A proline sits at the centre of this site on the target, a bacterial polymerase beta nucleotidyltransferase domain-containing protein. It lies in a helix between leucines, with charged side chains nearby. The binder was a 73-residue minibinder. All structures and binding outcomes here were computed, with no measurement behind them.

Target sequence: MNKKIKENLYHLIKERVVSGYDPRAIYIFGSFARGEETEMSDIDILIEKETDQKLPLRSSYVRSLLRGIAYPLDILVYTSKEINEKKNDQYSVVYNALVGGIKIYERQQSESSKE

Starting binder, the first baseline: MTLRELLEELAEEDPANAEMYMEMIPLLEQYDEKDGDGEPALDVELSDEMAEIVADDIREAPRRYYRRLLRFQ

Folding the sequences together gives this model.
């Protein structure tokens, strides 16, 4: 994929997810992050977000915010606690995203004490 | 409706993928056993809006949702 097209795609993902979901961080990982993507590849997205939802239910809303993107999306949402628990497990998706992924967004005001 | 009921309805409306929808249930049961705390995901009552959003997500790409559940194991 053309570098400029890929950068525009990441920007669009960031803008929609930040605007509609207000996550702590967004990572692109897998083949897209490694530059190994084909026309058949999914875009693998990891989102850090504080939520009370059960894990299997979290990504459907985020997917609804990203309607119209021409590539299949595989979206995973984890809390900061869950990421911290899995970050050292080399077989986990979290490890793959943190080690080999691209962080396209991180909230810089996580020090808020009044949430 | 609950997430379990939603999957059962998807299996009835889309027989071509019925086995896959029904196989999601034991995967979710395994997740719930390992999670250990709180309400099982299969028993979560979904608002009408969330039920529609979740159903559309699964219906659009059932195999993708199934693979996602495997990742939670």
């Amino acid at each position: 994929m053309n570098k400029k097209i890929k950068e525009n795609l990441y920007h669009l993902i960031k803008e929609r997810v930040v605007s509609g979901y207000d996550p702590r961080a967004i990572y692109i990982f897998g083949s897209f992050a490694r530059g190994e993507e084909t026309e058949m590849s999914d875009i693998d997205i990891l989102i850090e977000k504080e939520t009370d939802q059960k894990l299997p239910l979290r990504s459907s809303y985020v997917r609804s915010l990203l309607r119209g993107i021409a590539y299949p999306l595989d979206i995973l949402v984890y809390t900061s606690k869950e990421i911290n628990e899995k970050k050292n497990d080399q077989y986990s998706v979290v490890y793959n995203a943190l080690v080999g992924g691209i962080k396209i967004y991180e909230r810089q005001q996580s020090e808020s004490s009044k949430e | 409706m609950t997430l379990r009921e939603l999957l059962e309805e998807l299996a009835e409306e889309d027989p071509a993928n019925a086995e896959m929808y029904m196989e999601m249930i034991p995967l979710l049961e395994q997740y719930d056993e390992k999670d250990g705390d709180g309400e099982p995901a299969l028993d979560v009552e979904l608002s009408d809006e969330m039920a529609e959003i979740v159903a559309d997500d699964i219906r659009e790409a059932p195999r993708r949702y199934y693979r996602r559940l495997l990742r939670f194991q």

The first step was Y65K+F72M, in binder helix 4. Tyr65 hydrogen-bonded to the backbone of target Pro56, and Phe72 rested against target Leu55, Pro56 and Leu76. Checked in silico, the pair looked like a downgrade and was dropped. Lys65 kept the hydrogen bond, while Met72 no longer reached Leu76. A new charge beside a nonpolar patch may have hurt, but neither swap was tested alone.

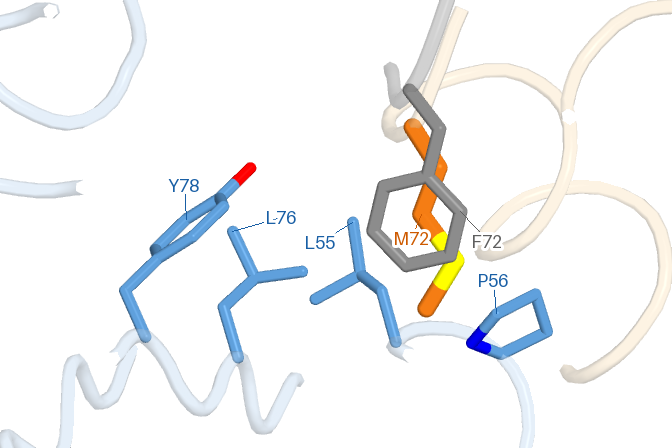
F72M near target Leu55, Pro56, Leu76 and Tyr78, with the old side chain gray, the new one orange and target residues blue. Each close-up shows one of several predicted models, with close polar atoms joined by dashes; a bond that most other predictions lack is treated as absent in the text.

Next came Y31R in binder helix 2, where the tyrosine covered target Leu55 and Pro56. Predicted binding deteriorated versus the baseline. Arg31 found no lasting partner, and binder Val44 and Asp57 lost their packing against target Leu57 and Arg63, respectively. A charged, flexible chain was probably a poor substitute for a flat ring on this nonpolar surface.

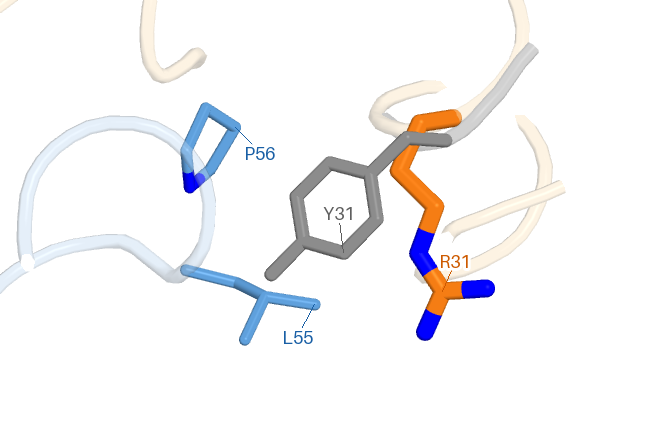
Y31R beside target Leu55 and Pro56.

A41K changed a binder loop alanine that nestled against target Lys54 and Pro56. With this swap, the complex was predicted to form far less readily. No reliable binding pose emerged. Lysine likely needed more room than the alanine's niche offered, and it also brought positive charge close to Lys54.

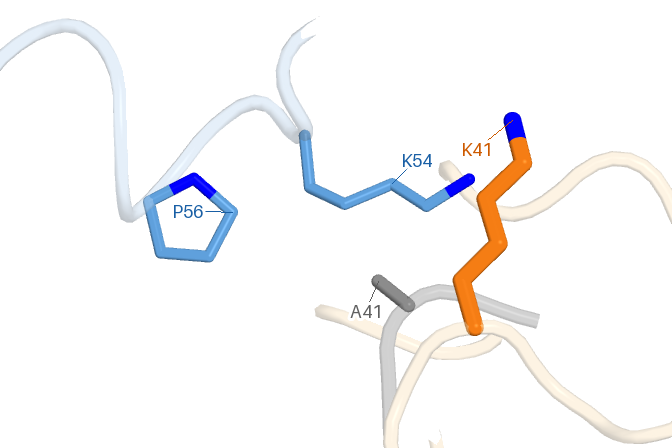
A41K beside target Lys54 and Pro56.

L28K+D35H altered binder helix 2, where Leu28 touched target Pro56 and Asp35 formed a salt bridge with target Lys54. On computation, this looked like a large downgrade. The binder could not be placed with confidence. Either charging a nonpolar contact or removing the lysine's acidic partner could have been responsible.

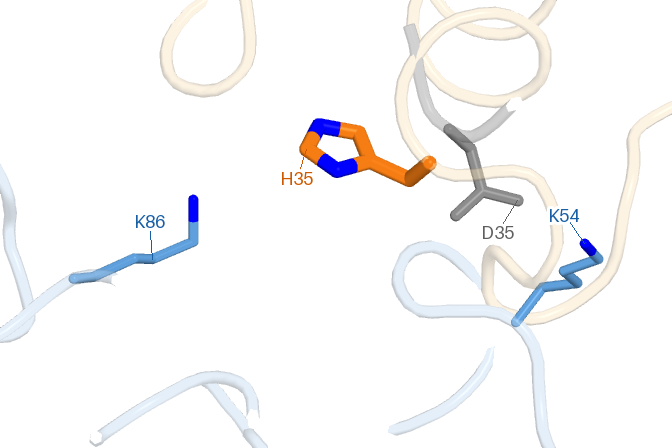
D35H laid onto the baseline pose, with target Lys54 and Lys86.

I53T, in binder helix 3, replaced an isoleucine lying against target Ser60 and Tyr61. Modelled binding held about steady, so the baseline stayed. Thr53 kept the same partners, and binder Met50 picked up target Leu57. Threonine branches like isoleucine and retains a methyl group, which presumably preserved enough of the fit.

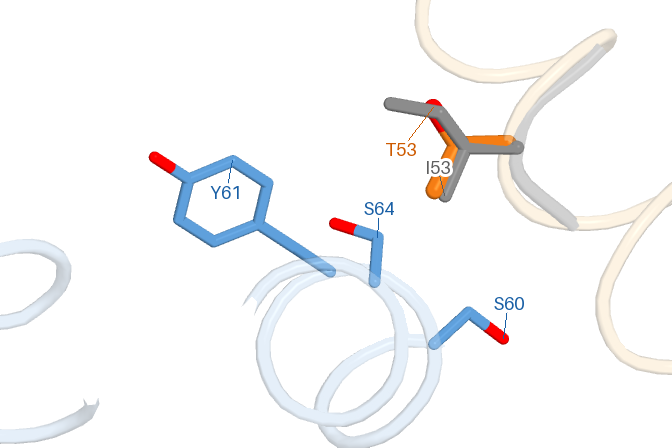
I53T near target Ser60, Tyr61 and Ser64.

R64L+F72I returned to binder helix 4. Arg64 paired with target Asp42 and touched target Pro72, but also sat near the positive charge of target Arg63; Phe72 still met target Leu55, Pro56 and Leu76. With these swaps, the complex was expected to form more readily, and the variant became the baseline.

Leu64 kept Pro72 while shedding both the salt bridge and the like-charge pairing. Ile72 held Leu55 and Pro56 but not Leu76. Binder Arg67 gained a salt bridge to target Asp74, and binder Arg71 now leaned on that aspartate too. Less crowding of positive charge was a plausible benefit, though the credit could not be divided between the swaps.

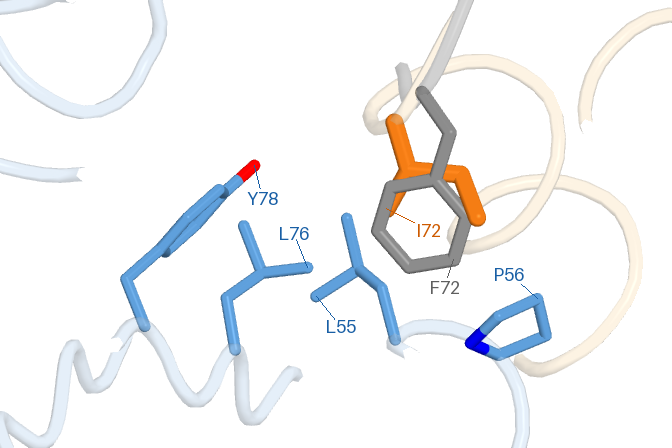
F72I near target Leu55, Pro56, Leu76 and Tyr78.

In E60F+Q73A, the binder's helix 3 glutamate had been bridging target Arg63 and Arg67, whereas its terminal Gln73 had no regular partner. The in silico check suggested a downgrade. Phe60 lay against Arg63 without the salt bridges, Ala73 stayed out of contact, and binder Arg68 was no longer close to Arg63. Losing the acid may have mattered in this baseline, but the alanine's share was unknown.

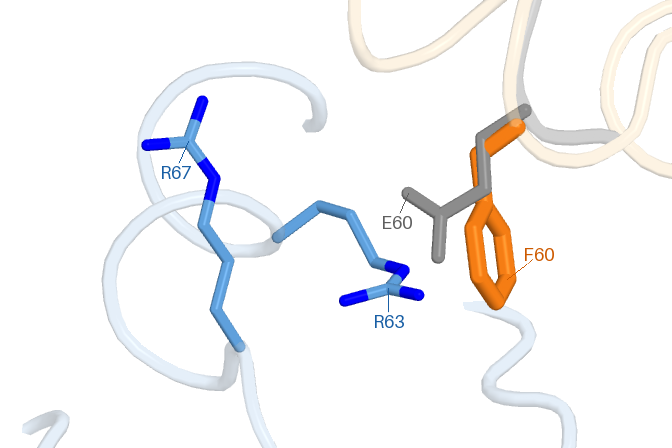
E60F beside target Arg63 and Arg67.

V54T added a hydroxyl in binder helix 3, where valine had touched target Ser60. Predicted binding improved over the baseline, and the swap was kept. Thr54 only grazed Ser60, binder Leu46 lost target Leu57, and binder Asp56 lost a salt bridge to target Arg67. These contacts did not explain the gain.

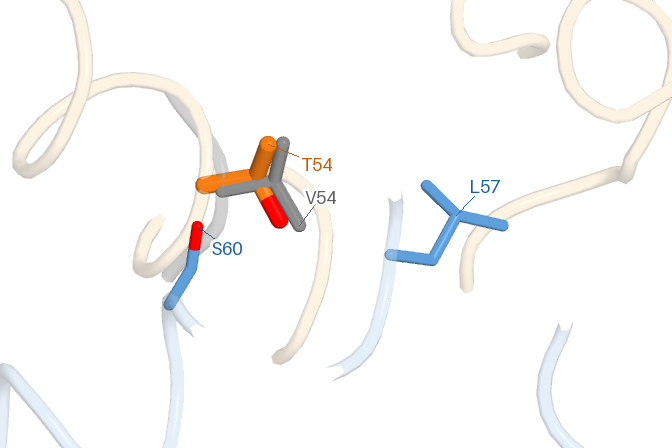
V54T near target Leu57 and Ser60.

L3N replaced the binder helix 1 leucine that sat against target Leu57. The resulting complex was predicted to form far less readily, and no dependable pose was found. A polar amide probably could not stand in for leucine-to-leucine packing, and it may also have loosened the binder's own fold.

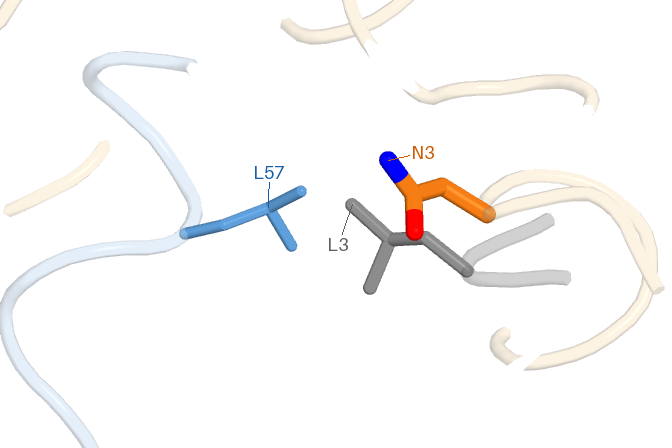
L3N laid onto the baseline pose, with target Leu57.

D35E+D57N involved two binder acids. Asp35 paired with target Lys54, and Asp57, in helix 3, hydrogen-bonded to and rested on target Ser60 while forming a salt bridge with target Arg63. Checked in silico, the pair looked like a major downgrade.

Glu35 kept its charge but had no stable contact. Asn57 packed against and hydrogen-bonded to Ser60 and Arg63, yet could not supply a salt bridge, and binder Arg68 left target Ser59. Reach at one position and charge at the other may each have mattered.

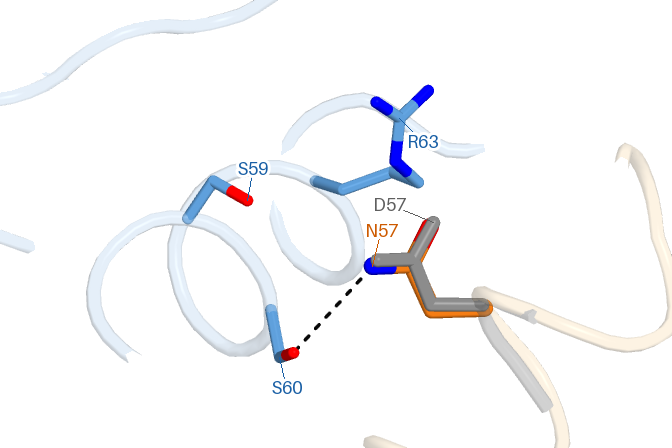
D57N near target Ser59, Ser60 and Arg63.

Y65F+R68M was made in binder helix 4. Tyr65 hydrogen-bonded to the backbone of target Pro56, while Arg68 touched target Ser59, paired with target Asp74 and lay near target Arg63. Modelled binding improved, and both swaps joined the baseline.

Phe65 lost the hydrogen bond and only brushed Pro56 and Ser60, while Met68 settled onto Pro56. Binder Leu46 regained target Leu57, and binder Glu60 gave up its bridge to Arg63. Added nonpolar cover and reduced repulsion may together have outweighed the lost polar contacts.

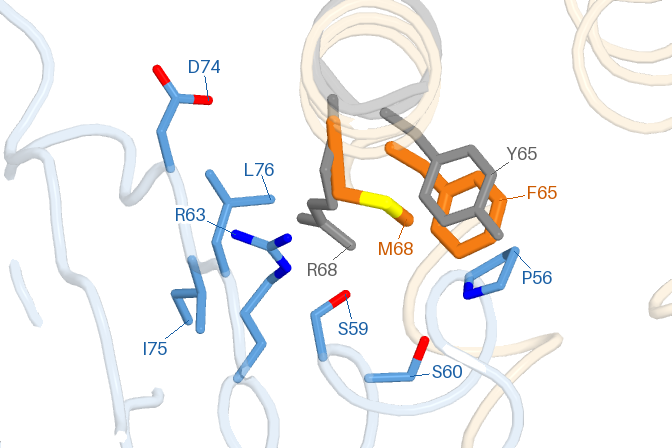
R68M and Y65F near target Pro56, Ser59, Ser60, Arg63, Asp74, Ile75 and Leu76.

L28V shortened the binder helix 2 leucine resting on target Pro56. With valine there, the complex was expected to form far less readily. The prediction gave no trustworthy pose. Being nonpolar was apparently not enough: valine has less reach than leucine and is less comfortable in a helix.

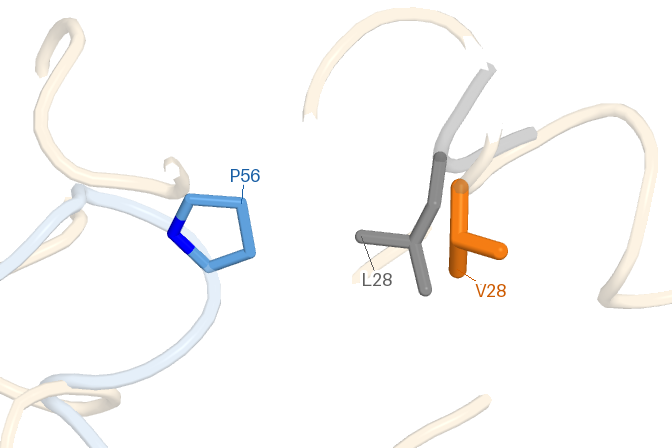
L28V laid onto the baseline pose, with target Pro56.

I53D put an acid in place of the binder isoleucine lying on target Ser60 and Tyr61. The calculation made this look like a large downgrade. Asp53 scarcely met either residue. Since threonine had been tolerated in an earlier baseline, the likely trouble was the charge and the loss of branched packing surface, more than polarity itself.

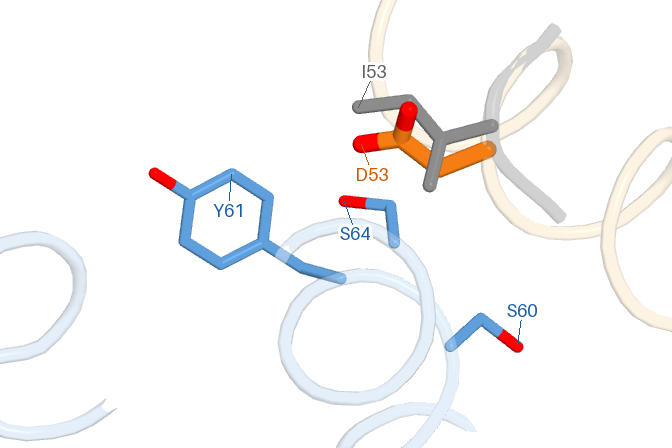
I53D near target Ser60, Tyr61 and Ser64.

L28V+R67K combined the shortening of binder Leu28, over target Pro56, with a swap of binder Arg67, which bridged target Asp42 and Asp74 from helix 4. Predicted binding deteriorated sharply versus the baseline, with no credible pose. L28V had done as much alone, so the step said little about the lysine.

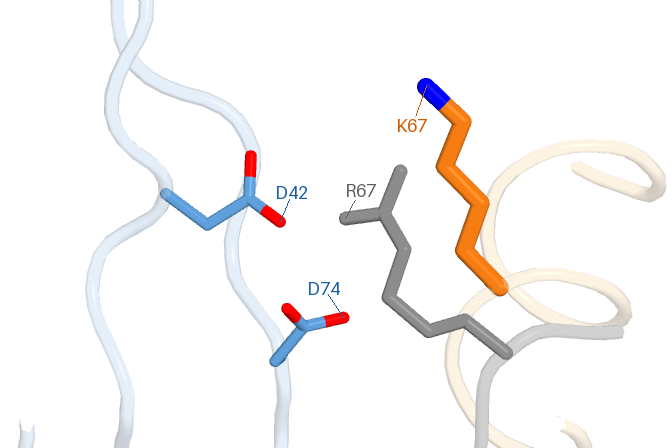
R67K laid onto the baseline pose, with target Asp42 and Asp74.

D57L+L64F changed binder Asp57, which engaged target Ser60 and Arg63 through packing and polar bonds, and binder Leu64, which by now touched target Arg63 and Pro72. The complex was predicted to form far less readily. Its arrangement could not be settled. Leucine could supply neither the aspartate's hydrogen bond nor its salt bridge, and phenylalanine may have been too bulky; the effects were not separable.

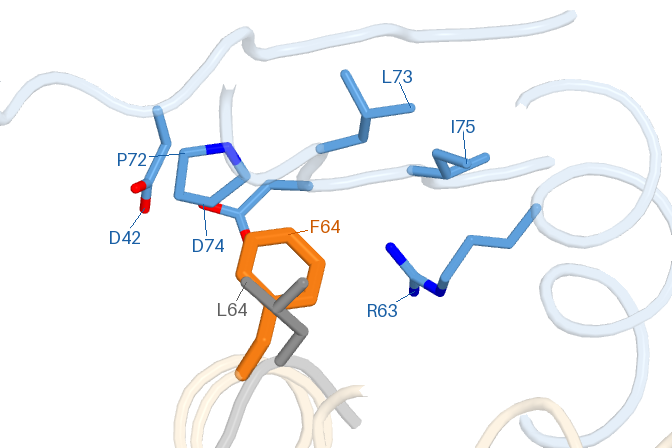
L64F laid onto the baseline pose, with target Asp42, Arg63, Pro72, Leu73, Asp74 and Ile75.

E60Q neutralised the binder's Glu60, which in this baseline only skimmed target Arg67. Checked in silico, it looked like a wash and was not adopted. Gln60 made the same faint contact. With the earlier salt bridges already gone, the charge presumably had little left to contribute.

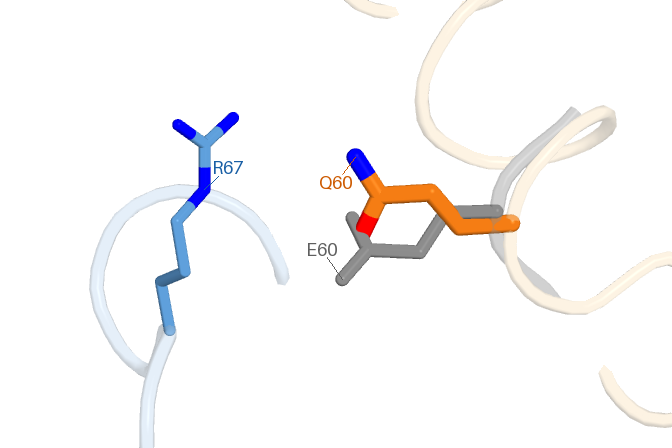
E60Q beside target Arg67.

The best design overall carried V54T+R64L+Y65F+R68M+F72I. It was predicted to bind far better than the start, with a confidently modelled interface.

Final binder: MTLRELLEELAEEDPANAEMYMEMIPLLEQYDEKDGDGEPALDVELSDEMAEITADDIREAPRLFYRMLLRIQ

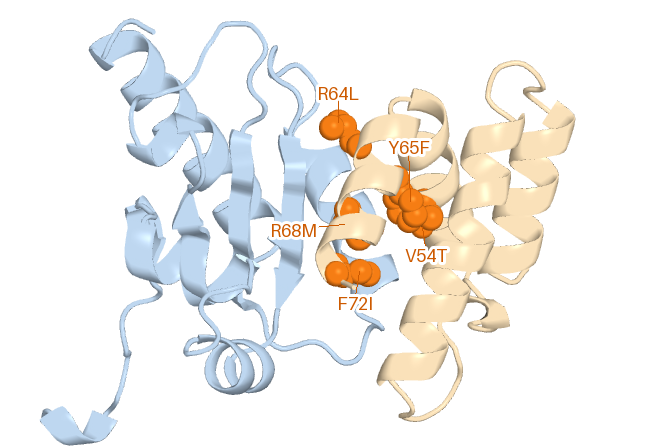
The whole final complex, with the target pale blue, the binder pale orange and side chains that differ from the start as orange spheres.

Taken together, the predictions favored close nonpolar cover of target Leu55, Pro56 and Leu57. Single swaps supported binder Leu3 on Leu57, full-length Leu28 and aromatic Tyr31 on Pro56, and small Ala41 beside it. Binder Met68 and Ile72 also covered the proline in the best design. Against target Ser60 and Tyr61, binder position 53 suited a branched, uncharged side chain, and threonine was preferred to valine at 54 for reasons that remained unclear.

Around this patch, the models favored matched charges, although that evidence came from paired swaps and retained contacts. Binder Asp35 met target Lys54, which the backbone of binder Asp37 and Glu39 also held, and binder Asp57 met target Ser60 and Arg63. Binder Arg67 and Arg71 served the acidic group of target Asp42, Asp44 and Asp74. Nonpolar residues at binder positions 64, 65 and 68 were favored as parts of pairs, and position 60 finally tolerated acid or amide. The predictions argued against charged or polar replacements on the leucine and proline patch, shortening binder Leu28, an acid at 53 and, more tentatively, altering the binder's key aspartates or crowding arginines beside target Arg63.